# A Minibinder on a WYL Domain-Containing Protein: Reading the Interface Edit by Edit

## The surface underneath

Let's start with the surface the binder covers. Our target is a WYL domain-containing protein from Bacillota, and the patch in question is largely greasy: two helices lined with phenylalanine, tryptophan, methionine and leucine. Around that patch sit positively charged side chains and some exposed backbone.

Target sequence: MLFSFESKHNGYRYEFSPYALIWSQDYYYAVGWSEKHSKLAQFRVDRMTTVELLVQGAIPAQGFDPAVYVHQVFGMFGSDIRRITLLCENSTMRSVVDRFGEEVKTEIVDGEHFQATVDVAPSPPFFAWVFTFGGKIRITEPEEIAVKMREMAKWLQ

The binder is a 92-residue helical minibinder, and this is the first parent sequence.

Starting binder sequence: NNGLNLSKDEEGFEYLQAVIHLLDEKAAKFKGKDAKPFRKSLEKLAEEAEEAETKKELKKVIKKAKKVAKKYEKKFKDNEDFKNFVGVLKLL

Predicted structure:
Amino acid sequence: MLFSFESKHNGYRYEFSPYALIWSQDYYYAVGWSEKHSKLAQFRVDRMTTVELLVQGAIPAQGFDPAVYVHQVFGMFGSDIRRITLLCENSTMRSVVDRFGEEVKTEIVDGEHFQATVDVAPSPPFFAWVFTFGGKIRITEPEEIAVKMREMAKWLQ
Amino acid sequence: NNGLNLSKDEEGFEYLQAVIHLLDEKAAKFKGKDAKPFRKSLEKLAEEAEEAETKKELKKVIKKAKKVAKKYEKKFKDNEDFKNFVGVLKLL
């Protein structure tokens, strides 16, 4: 089944052959073959408007495995949830609670910082979330995850 | 099948693409009369980033985002969310 939709952000109309709907990091993603890109792509469902079913046949999902795709692209393969410690400036408390819920375990560190303990998959979207606080949230434990964050940050440079 | 190739180099690509995506989300929450054209500029750039296939293309999007942010510096000089947004852009 071939679908067409308009992106809320640019108004462009895309056509794609849907293969899976994947929940990741608080969003649903439609994953499939993008006619415009001539490859697999993912689109956030909340950014789609004016979705239309087209009469043309979809491109078959040859070799696509949703579990492999989720692991490789979204870092959610299996149940590899890690307990991660974040050192956070007080001003980020609302963002931490918004992301992890009111029940997130926090502990005062000093007059300017608190520590949050979270159970999360250490995936590229998680590291990106940490990065967008510009140093106001830092991964401190476990050490191998803190090292990976620093390595990924270096890739940007 | 480039979307499924997640070598260590592609892990970094996904990371950068996710950073740009999240910066667009933060921009979408900016308020005020001057915020709408700023938000629209960044929305267009986020879509370019979603369509990007290489690090070089993502870097071009980041350069455009920095230019947009500079254009609005005076209008948002007292906005702490904007200052944080610019701070993150400077790390890229």

Helix 1 of the binder does much of the work. Its Tyr15, Leu16, Val19 and Leu22 face the greasy patch, which includes the target's Ala128, Phe131, Trp155 and Leu156. Helix 4 adds Val88 and Leu91 against Phe131. At the edges, binder acids pair with target bases, and Lys55 and Lys59 on helix 3 hydrogen-bond to the target's backbone.

A word of caution: the structures and the outcomes alike are computed, not measured, and real binding may differ.

At each step, one edit is made to the parent sequence. If the edit is predicted to improve binding, it is carried forward; otherwise the parent stays as it is.

## The charged edge near Arg47

Here's my read on E50Y: probably no real difference in affinity. Position 50 is on helix 2 of the binder, where Glu50 forms a salt bridge with the target's Arg47. Tyr50 gives that up, but its side chain hydrogen-bonds to the backbone of Gln42 and packs against Gln42 and Phe43. My inference is a fair trade, with one charged contact exchanged for polar and aromatic ones. The parent sequence keeps Glu50.

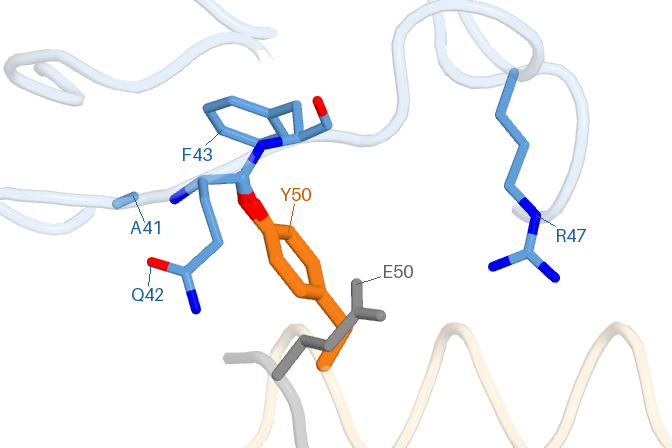
E50Y, with the old side chain in gray, the new one in orange and target residues Ala41, Gln42, Phe43 and Arg47 in blue. Throughout, dashed lines are the polar contacts of just the one model drawn; the text goes by what most predictions agree on, which may be fewer bonds.

The next step stays at this position. If the binder takes on E50A, its engagement with the target will likely be enhanced. That may surprise you, because Ala50 loses the salt bridge to Arg47 and makes no lasting contact of its own. The binder also shifts a little on the surface. The contacts don't explain the gain, though they do suggest that the salt bridge was worth little. Ala50 joins the parent sequence.

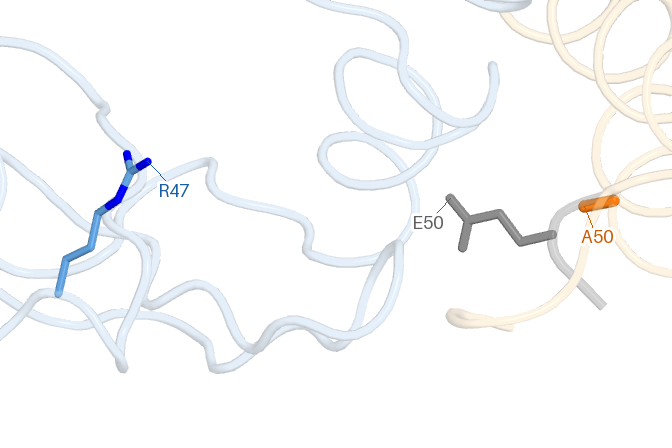
E50A, drawn with target residue Arg47.

## The greasy patch and its borders

Now to helix 1, and the leucine that packs against the target's Trp155 and Leu156. The predicted effect of L16K on binding is strongly negative. Lys16 loses both of those contacts and is left with only a glancing touch on Tyr14, while the binder settles in a different placement. The likely reason is polarity: a charged lysine is a poor replacement for leucine on a nonpolar surface. Leu16 stays.

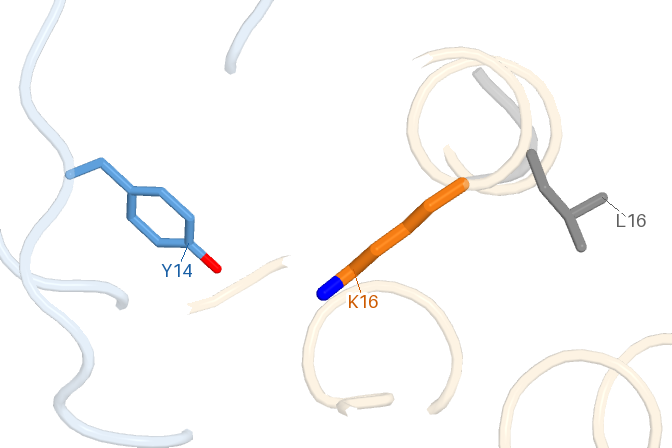
L16K, with the old binder laid onto the new pose and target residue Tyr14 drawn.

In the event of L91R, on helix 4, affinity for the target will probably stay put. Leu91 packs on the target's Phe131, and so does Arg91. The binder shifts somewhat, and its His21 picks up packing on Tyr27. I would infer that the carbon chain of arginine can stand in for leucine against that aromatic ring. The parent sequence is unchanged.

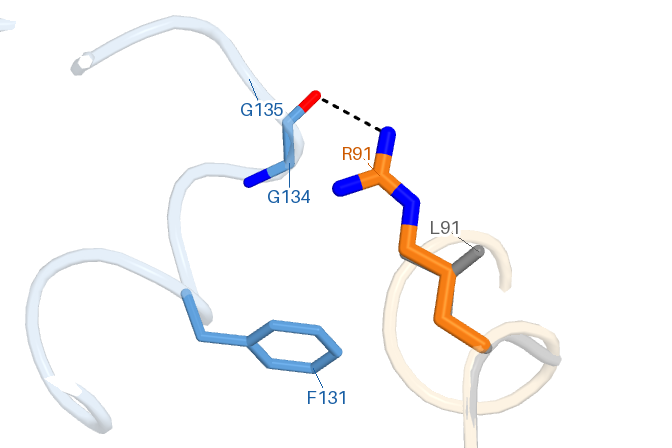
L91R, with the old binder laid onto the new pose and target residues Phe131, Gly134 and Gly135 drawn.

Here's my read on L6S: probably no real difference in predicted affinity. Position 6 is in the loop before helix 1, and neither leucine nor serine makes a lasting contact with the target there. Nearby, the binder's Asp9 loses a hydrogen bond to Trp155. With no direct contact at stake, a neutral result seems reasonable. Leu6 stays.

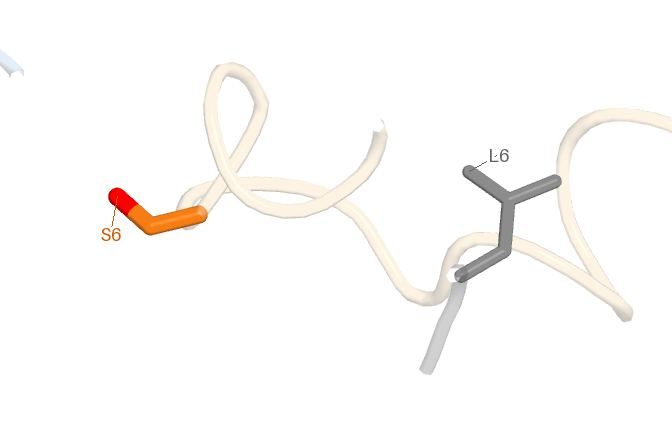
L6S, with the old binder laid onto the new pose; no target residue is close enough to be drawn.

Back on helix 4, there is a glycine with no steady partner on the target. If the binder takes on G87K, its engagement with the target will likely be enhanced. The side chain of Lys87 hydrogen-bonds to the backbone of the target's Gly134, and the binder shifts slightly. The inference is simple: a long, polar side chain can reach a partner that glycine, having no side chain, cannot. Lys87 joins Ala50 in the parent sequence.

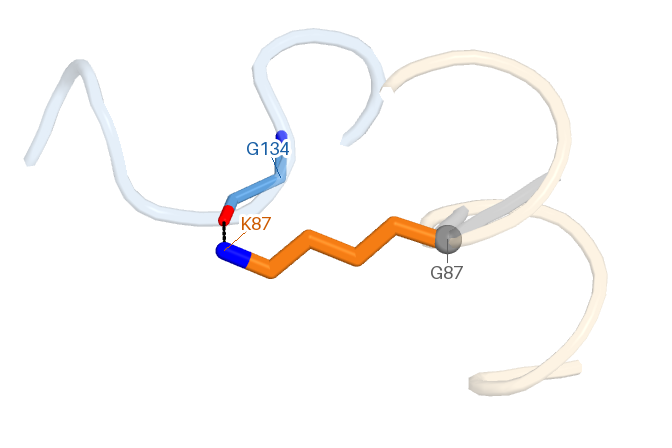
G87K, with the old binder laid onto the new pose and target residue Gly134 drawn.

The predicted effect of D9M on binding is negative. Asp9, near the start of helix 1, hydrogen-bonds to the target's Trp155; Met9 makes no lasting contact. Elsewhere, the binder's Leu23 gains packing on Thr132. Methionine cannot replace the polar contact of an aspartate, which may be the cause. Keep some doubt, though, because L6S lost the same hydrogen bond at no predicted cost. Asp9 stays.

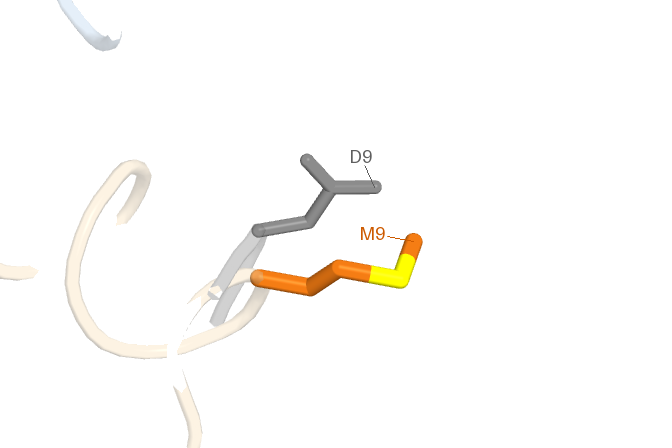
D9M, with the old binder laid onto the new pose; no target residue is close enough to be drawn.

## Along helix 1

In the event of K26M, affinity for the target will probably decrease sharply. Lys26 sits toward the far end of helix 1 and packs on the target's Thr132, a contact Met26 does not keep. The disturbance spreads as the binder shifts: Glu11 loses its salt bridge with Lys148, and Tyr15 loses its packing on Phe127 and Ala128. Ala18 does gain contact with Pro124. I suspect those wider losses matter more than the one at Thr132. Lys26 stays.

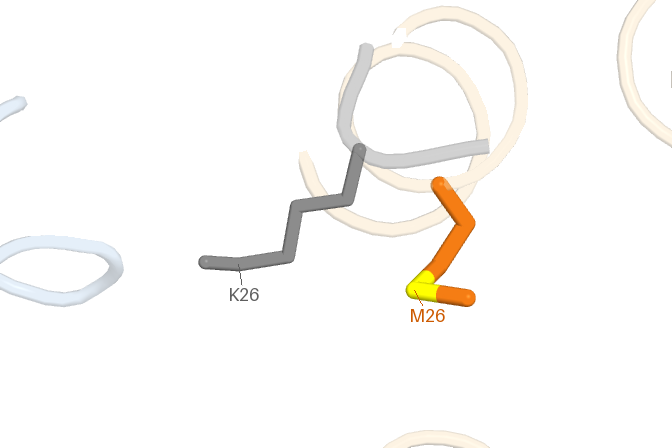
K26M, with the old binder laid onto the new pose; no target residue is close enough to be drawn.

Here's my read on G12A: probably a loss in affinity. Gly12 just grazes the target's Trp155, whereas Ala12 packs against it properly. So we have more contact and a poorer prediction, and the contacts alone don't tell us why. One possibility is that even a methyl group is more than this spot has room for. Gly12 stays.

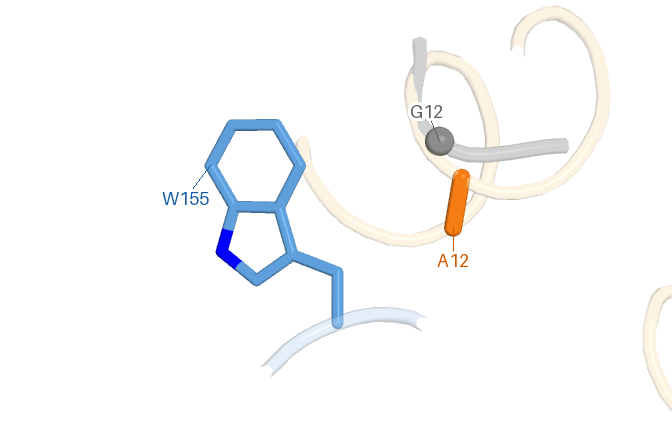
G12A, with the old binder laid onto the new pose and target residue Trp155 drawn.

Next comes the tyrosine at the center of the patch. If the binder takes on Y15K, its engagement with the target will likely be badly impaired. Tyr15 packs on Phe127, Ala128, Phe131, Met152 and Leu156, all of them nonpolar. With Lys15, the prediction no longer settles on a trustworthy placement for the binder, so there are no new contacts to interpret. A positive charge is plainly a poor match for such surroundings. Tyr15 stays.

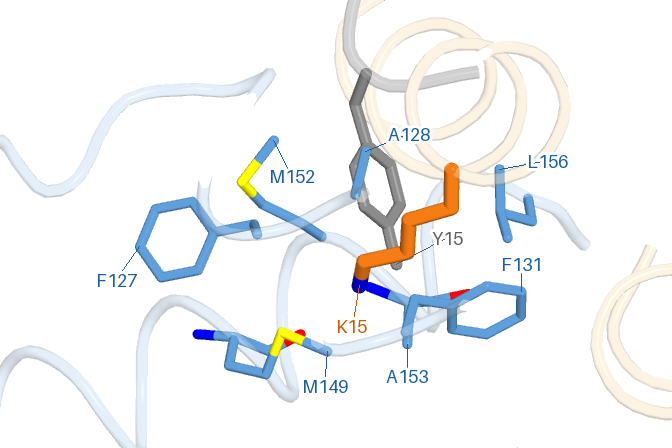
Y15K, with the variant laid onto the earlier design's pose and target residues Phe127, Ala128, Phe131, Met149, Met152, Ala153 and Leu156 drawn.

The predicted effect of Q17Y on binding is strongly negative. Gln17 has no steady partner on the target, while Tyr17 acquires several: packing on Tyr27 and Arg44, a hydrogen bond to Asp46, and another from its own backbone to Tyr27. Yet the binder shifts, and Asp9 loses its hydrogen bond to Trp155. Perhaps the bulk of tyrosine pulls the helix away from a better placement, but that is only an inference. Gln17 stays.

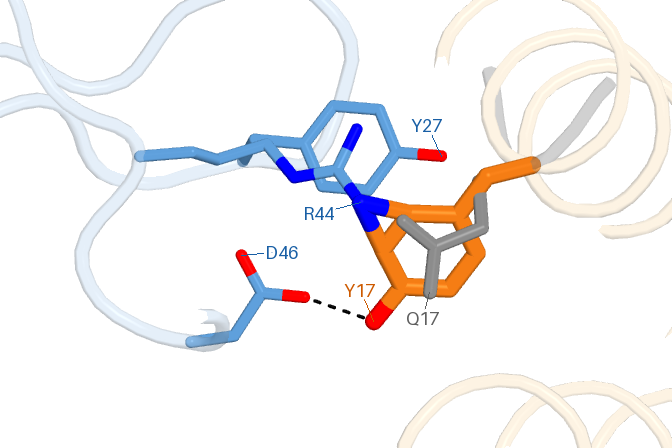
Q17Y, with the old binder laid onto the new pose and target residues Tyr27, Arg44 and Asp46 drawn.

In the event of V19G, affinity for the target will probably fall a long way. Val19 packs on the target's Ala128 and Phe131. Glycine has no side chain to fill that space, and the prediction again fails to commit to a placement. Losing a nonpolar side chain from the middle of the patch is the likely reason. Val19 stays.

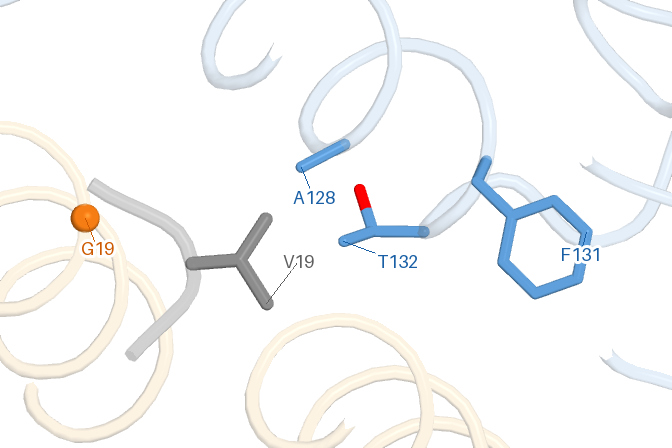
V19G, drawn with target residues Ala128, Phe131 and Thr132.

Position 15 comes up again, this time with a nonpolar replacement. Here's my read on Y15M: probably a large gain in affinity. Met15 keeps all five of tyrosine's contacts, Phe127, Ala128, Phe131, Met152 and Leu156, and adds Pro124 and Met149. The binder shifts, and Asp9 now packs on Trp155 as well. I infer that a flexible, nonpolar chain suits this greasy pocket, which also fits the poor showing of lysine. Met15 joins the parent sequence, alongside Ala50 and Lys87.

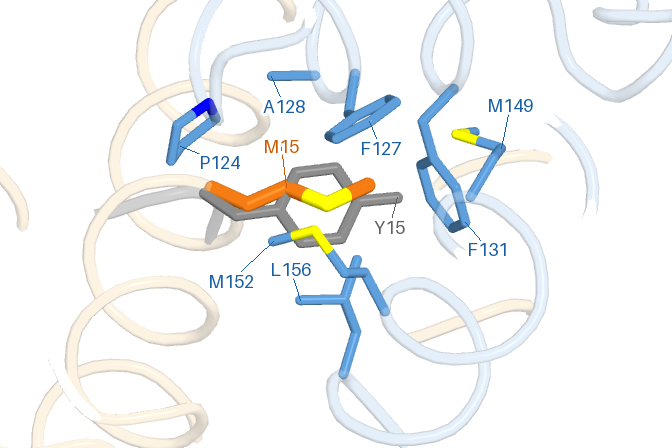
Y15M, with the old binder laid onto the new pose and target residues Pro124, Phe127, Ala128, Phe131, Met149, Met152 and Leu156 drawn.

## The charged borders

If the binder takes on A18E, its engagement with the target will likely be preserved. Ala18, on helix 1, only skims Pro125 and Ala128. Glu18 does far more on paper: a hydrogen bond to Tyr27, salt bridges with Arg44 and Arg47, and packing on Ala128. My inference is that charge pairs at this edge return little, as Glu50 already hinted. Ala18 stays.

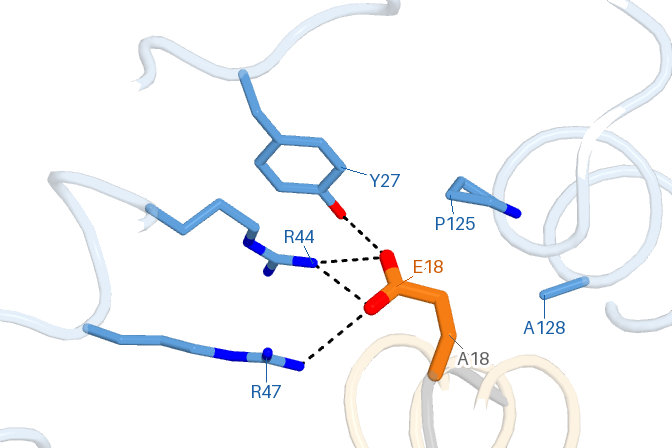
A18E, with the old binder laid onto the new pose and target residues Tyr27, Arg44, Arg47, Pro125 and Ala128 drawn.

The predicted effect of E53K on binding is neutral. Glu53, in a binder loop, packs on the target's Lys8. Lys53 makes no lasting contact, as you might expect when two positive charges face each other. Asp9 also loses its packing on Trp155. None of this seems to carry much weight in the prediction, and Glu53 stays.

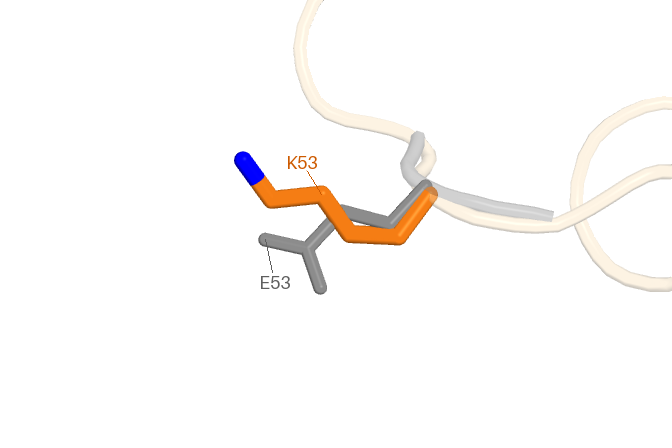
E53K, with the old binder laid onto the new pose; no target residue is close enough to be drawn.

In the event of E11V, affinity for the target will probably decrease. Glu11, on helix 1, packs on Pro124 and forms a salt bridge with Lys148. Val11 still packs on Pro124 and adds Met152, but it cannot pair with the lysine's charge, and the binder shifts. That lost pairing is the likely cause. Glu11 stays.

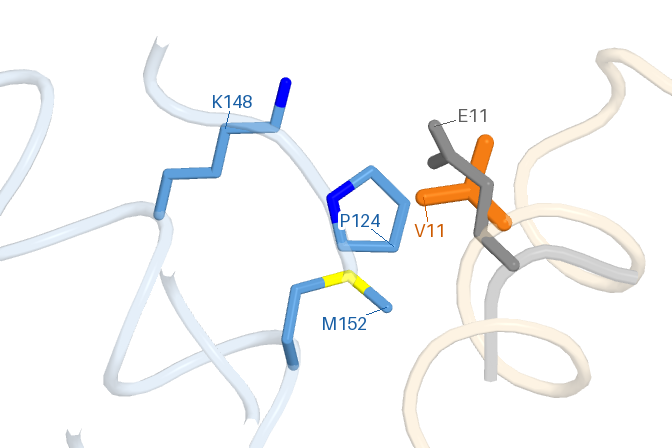
E11V, drawn with target residues Pro124, Lys148 and Met152.

## The assembled interface

The best design overall is therefore the parent sequence carrying Y15M + E50A + G87K, and it is predicted to bind far better than the starting binder.

Final binder sequence: NNGLNLSKDEEGFEMLQAVIHLLDEKAAKFKGKDAKPFRKSLEKLAEEAAEAETKKELKKVIKKAKKVAKKYEKKFKDNEDFKNFVKVLKLL

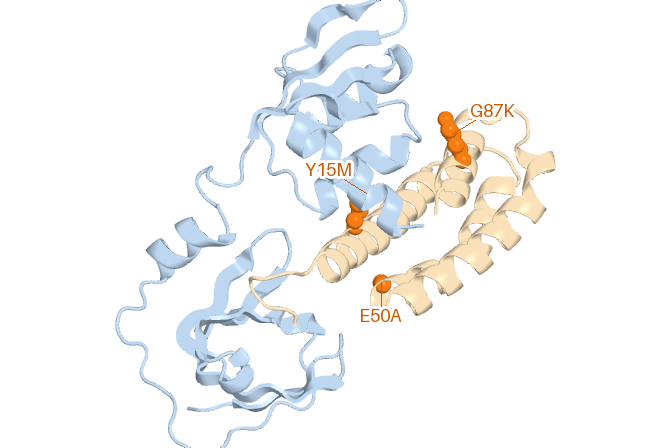
The whole final complex, with the target in pale blue, the binder in pale orange and the side chains that differ from the start shown as orange spheres.

## What this target wants from a binder

The predictions favor a nonpolar ridge along helix 1. Position 15 is its center: methionine does best there, tyrosine is workable, and lysine fails. Leu16 and Val19 belong to the same ridge, so avoid lysine at 16 and glycine at 19. On helix 4, Leu91 also meets Phe131, but arginine is tolerated there.

Polar groups pay off in particular places. Lys87 reaches the backbone of Gly134, and Glu11 pairs with Lys148. Asp9 looks worth keeping for Trp155, though with less certainty. By contrast, salt bridges to Arg47 appear dispensable: alanine beats glutamate at position 50, and adding glutamate at 18 brings no predicted gain.

Finally, don't judge an edit by its contacts alone. Q17Y and G12A both add contact and are predicted to bind less well, so keep Gln17 and Gly12 as they are. Keep Lys26 too, since methionine there disturbs contacts well beyond its own position. What the predictions favor here is a good nonpolar fit at the center, with a few well-placed polar contacts around it.